The site considered here, on bacterial thymidylate kinase, is a mostly helical surface where leucine, isoleucine and phenylalanine side chains lie among charged and polar groups. A partner has to shield the greasy parts from water without stranding a charge or crowding the helices. The starting point is a 94-residue minibinder.

Target sequence: MAGFFISFEGIDFCGKSEQSRGLCERLRQAGYDNVEFLREPGGVEIAEAIRKILLDTRHAGLNERTEILLYSAARAQITGERILPALHAGKIIVADRYVDSTTVYQGYGRGLDLEFVRAVNHFATRGTLPHVTFLIDLPVEVAHGRQQRNGLAKDRLENESEEFHQRVRAAYLKIAAAEPQRIIVINGDQSIAAIGDDVDKNLRQKFGLQV

Starting binder: HDDFDDENFDFGINSDPLVAEALRKAARLVVSLERRARGEPDNLEEDEDSLFGFLLESKSRRALPAVILFLVRWLRAEARGQSAEEFVDEFFSR

The two are predicted to dock like this:
Amino acid sequence: MAGFFISFEGIDFCGKSEQSRGLCERLRQAGYDNVEFLREPGGVEIAEAIRKILLDTRHAGLNERTEILLYSAARAQITGERILPALHAGKIIVADRYVDSTTVYQGYGRGLDLEFVRAVNHFATRGTLPHVTFLIDLPVEVAHGRQQRNGLAKDRLENESEEFHQRVRAAYLKIAAAEPQRIIVINGDQSIAAIGDDVDKNLRQKFGLQV
Amino acid sequence: HDDFDDENFDFGINSDPLVAEALRKAARLVVSLERRARGEPDNLEEDEDSLFGFLLESKSRRALPAVILFLVRWLRAEARGQSAEEFVDEFFSR
């Protein structure tokens, strides 16, 4: 089987982690033995060090331009070290965030030069894109309600204003509209099981994965 | 094996002055990041402005791959417990 690359995207607290990990389990139970789960920015040990720097609230004054360079270094490392070798070995990769996060958070959210963001993304990914990206979409207020009810600690990006998160959500929907064959919007205001059913249905119908 | 693991990879420091300048700015940035994390005096805002102001210029963007590779190597050194100052000294010593 040729390698296959799936990514999950969305605003914080949209349920990406539950969905990406759940998909890995369902793929393995369906008989796909070569499924690899990756989480950005903390997919490898070095990327985890970056994650601590970027997400530690004690350093909330970190410049947005430093963010894109550090995120891009993490992505370049995980792409070269994990993603490309796994795809060449015919594995299924399930990533919790990838290149679209940089476009949306640093590009549209922070207002960085989009041509610069594109150049950084192209280098960091080696031109590699997911075959499919599931955008778990829900209103910012719904996501914030989940964070508050669950008592989850905020990281640096999660401490941003509501206006920032509204820009991020809007930007996700914008890029999904521009790439509808690659980026599939899933209604995130559903149960975990219902969201997973929608993901699996798309994988079966559009990509022939028997999950 | 990819470029990020090649210790002998030529960054172009001796042959491209824009790359050399970008890497020196990146070196200051990583030292400032480490100092801020330790609660030590730092020039983080100035070092951020210096590097990014340089990279936003169109002719300097060709140094972007070298800066990213430098950062990857620094983060590997950080993961092993090497200080940013030791990493920078080693990197530029050839």

All structures and binding effects here are computed, not measured, and reflect how a predictive model judges the interface. Each variant is built on and compared with the reference, the best design so far. Swaps always name binder residues.

## Variant 1: Glu48→Gly/Arg61→Trp

When Glu48→Gly/Arg61→Trp is introduced, the complex is predicted to be weaker. In the reference, Glu48 of binder helix 2 hydrogen-bonds to the target's Thr66 and the backbone of its Asn63. Arg61, in helix 3, only grazes target Asp113, Glu115 and Phe116. Glycine cannot make those side-chain bonds and tryptophan adds bulk, but the variant has no reliable docked model, and either swap could be responsible.

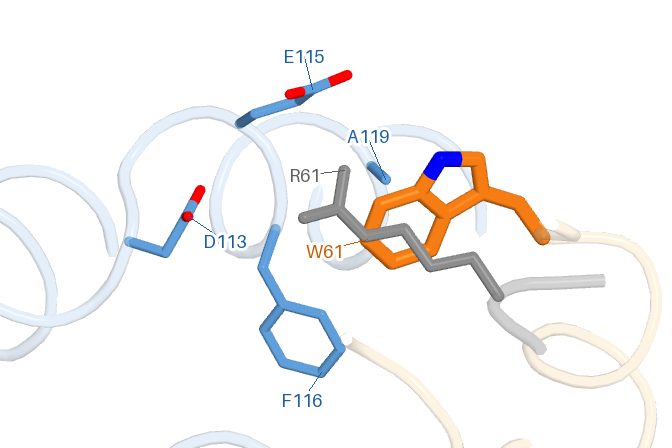
Arg61→Trp beside target Asp113, Glu115, Phe116 and Ala119, with the old side chain gray, the new one orange and target residues blue. The close-ups each come from a single predicted structure, whose polar contacts are dashed; the description keeps to bonds found in a majority of the models.

## Variant 2: Val72→Tyr

For Val72→Tyr, the predicted outcome is a large loss of affinity. Val72 in helix 3 rests against the target's Ala73 and Gln77. With tyrosine, no convincing complex emerges. A valine facing an alanine suggests closely spaced helices, with little room for an aromatic ring.

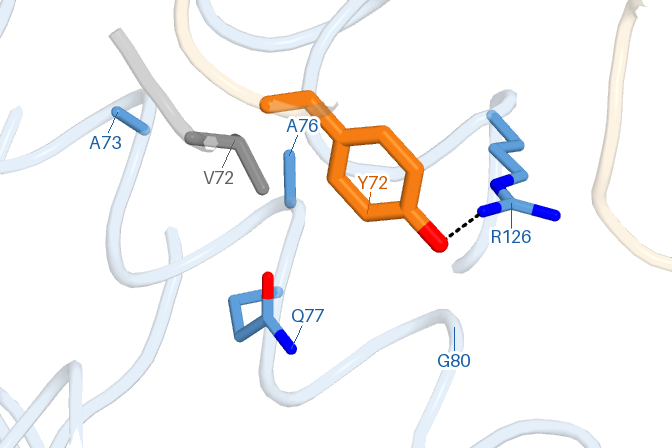
Val72→Tyr with target Ala73, Ala76, Gln77, Gly80 and Arg126.

## Variant 3: Glu57→Arg

With Glu57→Arg included, the binder is expected to outbind the reference. Neither side chain at this helix 2 position keeps a steady hold on the target. Elsewhere, binder Asp2 loses touch with target Gly80, and binder Val72 with target Gln77. The contacts do not explain the gain, though reversing a charge on this acidic binder might help indirectly. This variant becomes the reference.

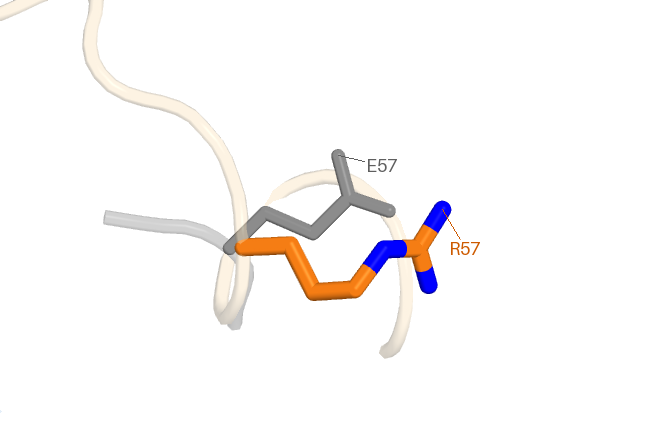
Glu57→Arg, with no target residue near enough to draw.

## Variant 4: Leu64→Tyr

When Leu64→Tyr is introduced, the modelled complex is much weaker. Leu64 in helix 3 nestles against the target's Phe116, Ala119 and Val120, a nonpolar patch well suited to leucine. The tyrosine version cannot be placed with confidence. Either its ring or its hydroxyl could be hard to accommodate.

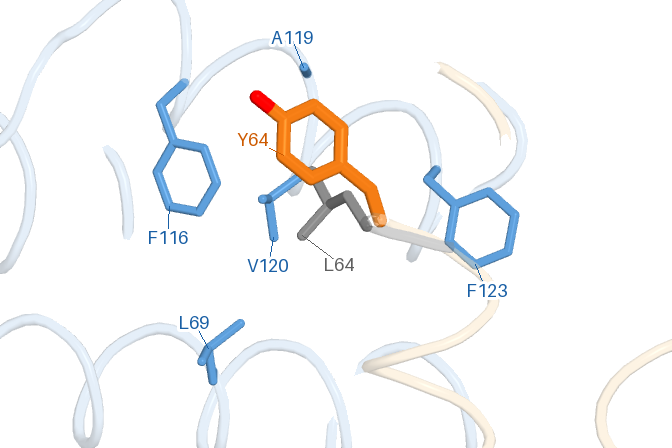
Leu64→Tyr among target Leu69, Phe116, Ala119, Val120 and Phe123.

## Variant 5: Leu64→Phe

Leu64→Phe brings a large predicted drop in affinity. Leucine's fit against the same target patch again gives way to an uncertain pose. Phenylalanine has no hydroxyl, so the likelier problem with both aromatics is the size and rigid shape of the ring.

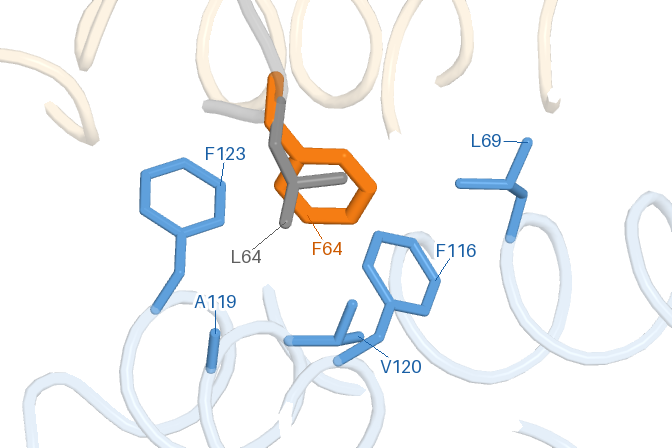
Leu64→Phe among target Leu69, Phe116, Ala119, Val120 and Phe123.

## Variant 6: Phe52→Arg/Leu56→Arg

Carrying Phe52→Arg/Leu56→Arg, the binder is expected to fall far short of the reference. Both helix 2 residues normally cover target Phe116, with Phe52 also touching target Arg65 and Leu56 touching target Asp113. No dependable pose remains. Putting charges over an aromatic surface, one of them near a target arginine, is plausibly costly, but the swaps cannot be judged separately.

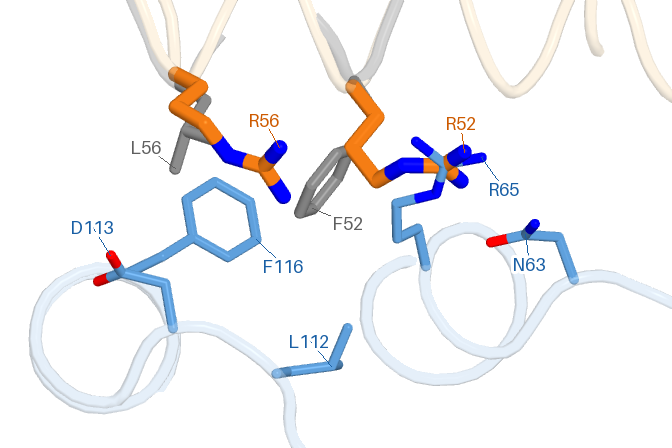
Phe52→Arg/Leu56→Arg, laid onto the reference pose, with target Asn63, Arg65, Leu112, Asp113 and Phe116.

## Variant 7: Arg36→Thr/Phe52→Glu

When Arg36→Thr/Phe52→Glu is introduced, predicted binding is far weaker. Arg36 in helix 1 merely brushes target His59, whereas Phe52 lies against target Arg65 and Phe116. Glutamate could in principle pair with that arginine, yet the model finds no secure docking. Loss of the ring is a reasonable suspect, although Arg36→Thr may contribute.

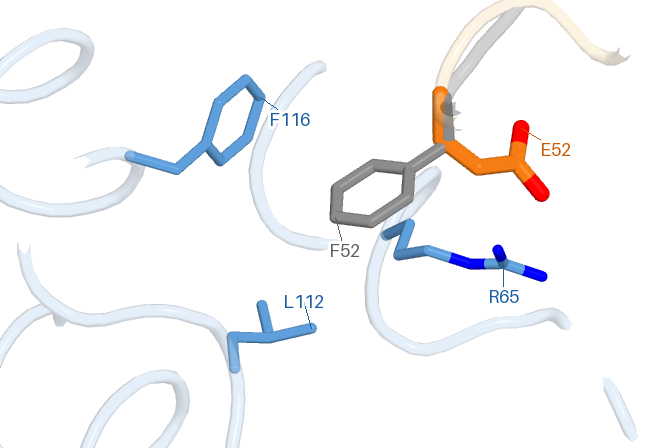
Phe52→Glu, laid onto the reference pose, with target Arg65, Leu112 and Phe116.

## Variant 8: Arg61→Leu

For Arg61→Leu, the computed result is a steep loss of affinity. Arg61 has no steady target contact in this reference, so the contacts do not explain why the pose becomes unreliable. The result does caution against blaming variant 1 on Glu48→Gly alone.

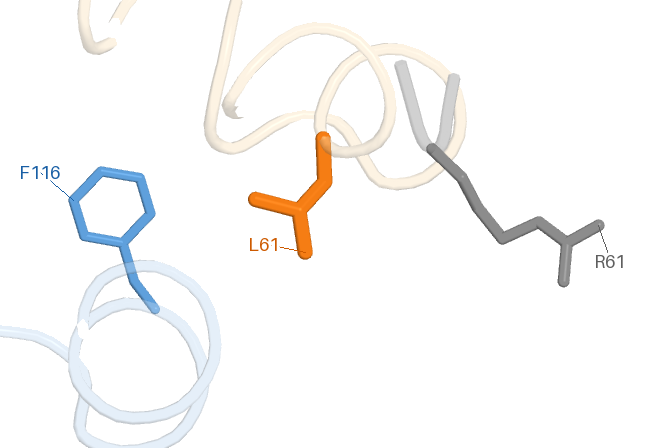
Arg61→Leu, laid onto the reference pose, near target Phe116.

## Variant 9: Glu48→Thr/Leu71→Gly

As long as it includes Glu48→Thr/Leu71→Gly, the binder is predicted to underperform the reference badly. Glu48 supplies the hydrogen bonds to target Asn63 and Thr66, while Leu71 in helix 3 leans on target Leu69. The variant has no trustworthy pose. Threonine may be too short to reach those partners, and glycine both removes packing and tends to loosen helices, so either could matter.

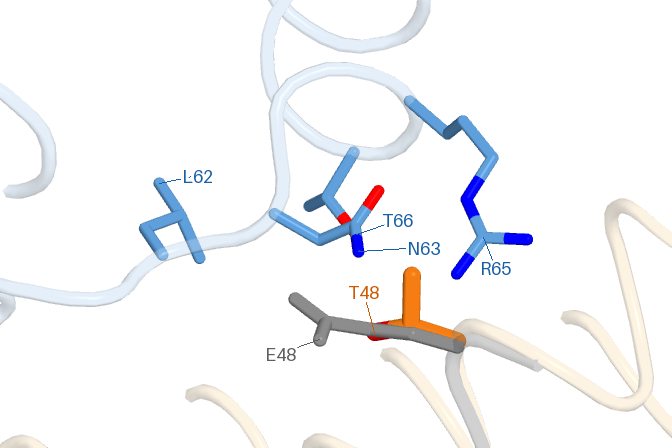
Glu48→Thr, laid onto the reference pose, with target Leu62, Asn63, Arg65 and Thr66.

## Variant 10: Phe52→Tyr/Leu71→Asn

When Phe52→Tyr/Leu71→Asn is introduced, the computed complex is much weaker, and its geometry is uncertain. Tyrosine adds a hydroxyl to the ring that meets target Arg65 and Phe116. Asparagine puts a polar amide where leucine met target Leu69. This pair alone cannot show which change matters.

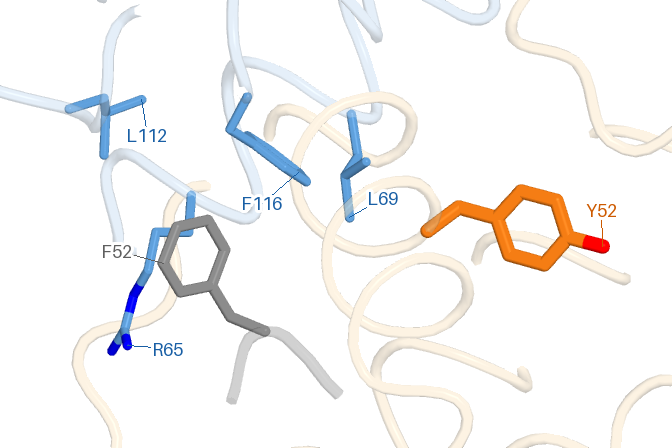
Phe52→Tyr, laid onto the reference pose, with target Arg65, Leu69, Leu112 and Phe116.

## Variant 11: Phe52→Tyr

For Phe52→Tyr alone, the prediction is a gain of affinity. The ring keeps its contacts with target Arg65 and Phe116, and the residue now also reaches target Leu112 and hydrogen-bonds to the backbone of target Asp113. Binder Leu51 gains contact with target Leu69, and binder Ile68 with target Ser72.

Tyrosine appears to suit the border of a hydrophobic patch, where its ring stays packed and its hydroxyl finds a partner. The comparison also points to Leu71→Asn as the damaging swap in variant 10. Tyr52 joins Arg57 in the new reference.

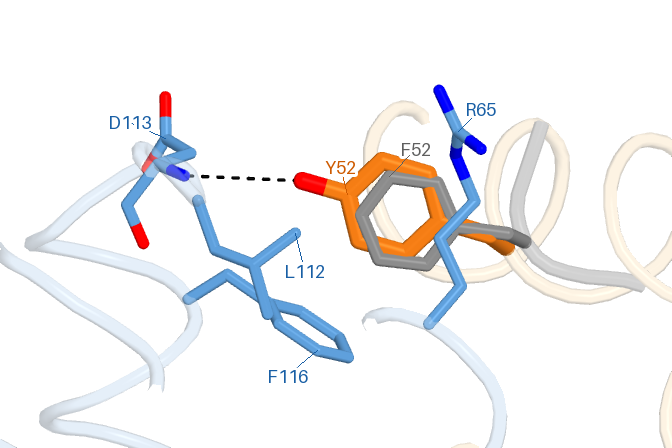
Phe52→Tyr with target Arg65, Leu112, Asp113 and Phe116.

## Variant 12: Ile68→Tyr

With Ile68→Tyr, the binder is expected to trail the reference by a wide margin. Ile68 in helix 3 fits against the target's Ser72 and Phe123, and the tyrosine version yields no credible complex. As at binder positions 64 and 72, a ring probably demands more space than this face offers.

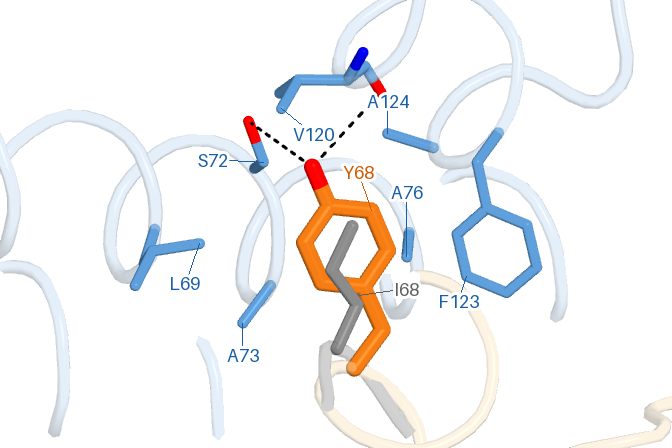
Ile68→Tyr among target Leu69, Ser72, Ala73, Ala76, Val120, Phe123 and Ala124.

## Variant 13: Glu48→Ser/Tyr52→Glu

When Glu48→Ser/Tyr52→Glu is introduced, the predicted complex is far weaker, with no settled pose. Serine may not span the gap that Glu48 bridges to target Asn63 and Thr66. Glutamate gives up the ring and hydroxyl with which Tyr52 engages target Arg65, Leu112, Asp113 and Phe116. Both changes echo earlier losses, but neither is isolated.

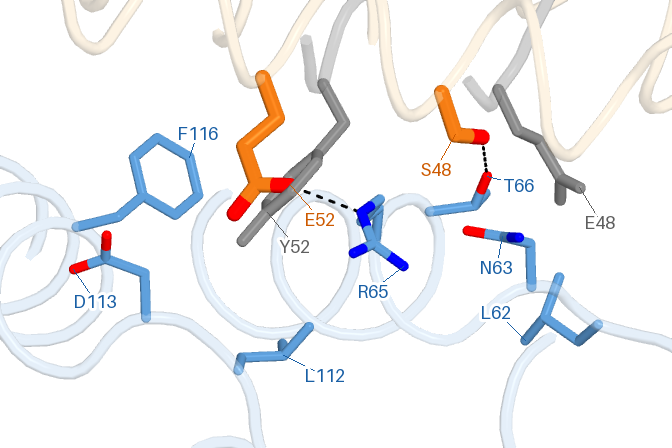
Glu48→Ser/Tyr52→Glu with target Leu62, Asn63, Arg65, Thr66, Leu112, Asp113 and Phe116.

## Variant 14: Pro65→Ala/Leu75→Val

For Pro65→Ala/Leu75→Val, the model predicts higher affinity. Both swaps lie in helix 3. Ala65 touches target Phe123 as proline did, while Val75 keeps leucine's contacts with target Ile46 and Ile50 and adds target Ala49. Binder Ile68 now meets target Ala73, and binder Val72 regains target Gln77.

Alanine restores a backbone NH, and the shorter valine may let the helix settle closer, but the credit cannot be divided. Both swaps pass into the reference.

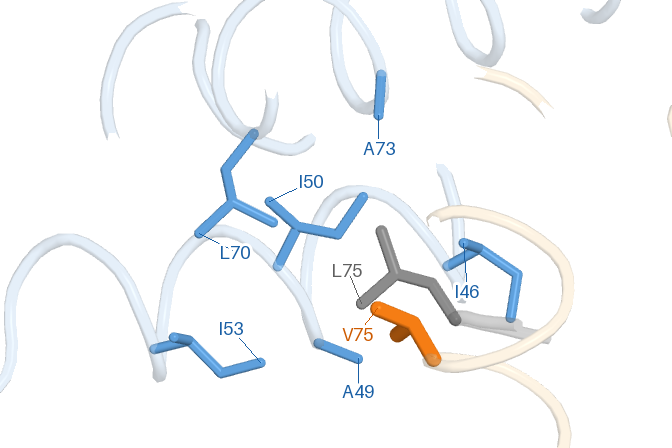
Leu75→Val among target Ile46, Ala49, Ile50, Ile53, Leu70 and Ala73.

## Variant 15: Asp49→Glu

With Asp49→Glu included, predicted binding tracks the reference closely. Either acid at this helix 2 position forms a salt bridge with target Arg65. The longer glutamate also rests against that arginine, and binder Leu44 picks up target Gly61, without evident benefit. The reference keeps Asp49.

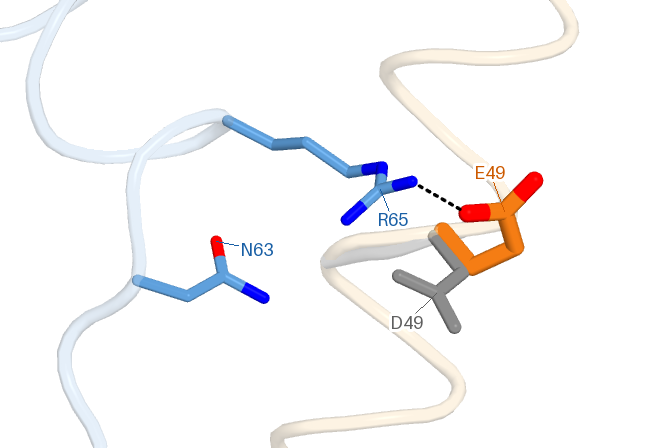
Asp49→Glu with target Asn63 and Arg65.

## The resulting design

The best design overall is variant 14, carrying Phe52→Tyr/Glu57→Arg/Pro65→Ala/Leu75→Val. Its modelled interface is confident, and it is predicted to bind far better than the starting design.

Final binder: HDDFDDENFDFGINSDPLVAEALRKAARLVVSLERRARGEPDNLEEDEDSLYGFLLRSKSRRALAAVILFLVRWVRAEARGQSAEEFVDEFFSR

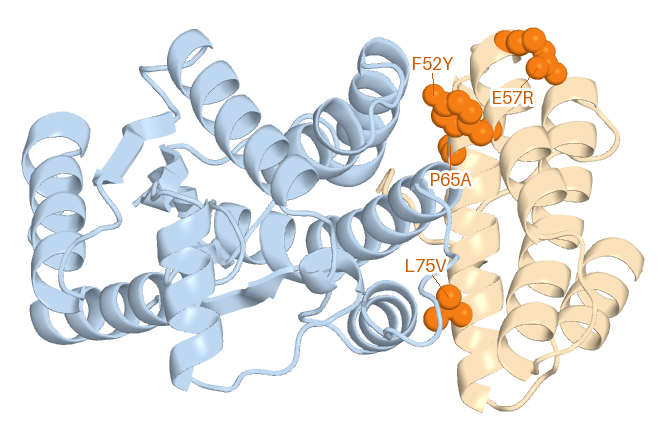
The final complex, with the target pale blue, the binder pale orange and side chains that differ from the start as orange spheres.

## What this target asks of a binder

Along binder helix 3, the predictions favor compact aliphatic side chains. Leu64 meets target Phe116, Ala119 and Val120, Ile68 meets target Ser72, Ala73 and Phe123, and Val72 meets target Ala73 and Gln77. Leu71 covers target Leu69. Ala65 against target Phe123 and Val75 against target Ile46, Ala49 and Ile50 are favored as a pair.

On helix 2, they favor tyrosine at position 52, packed on target Phe116 and hydrogen-bonded to the target's Asp113 backbone, and either acid at 49 facing target Arg65. Glu48, which bonds to target Asn63 and Thr66, is worth keeping, though it is never swapped alone. Arginine is also preferred at binder positions 57 and 61, for reasons the contacts do not reveal.

The predictions argue against aromatic rings at binder positions 64, 68 and 72, and against asparagine at 71. Less certainly, since the evidence comes from paired swaps, they discourage glycine at 71, short side chains at 48 and charged ones at 52 and 56.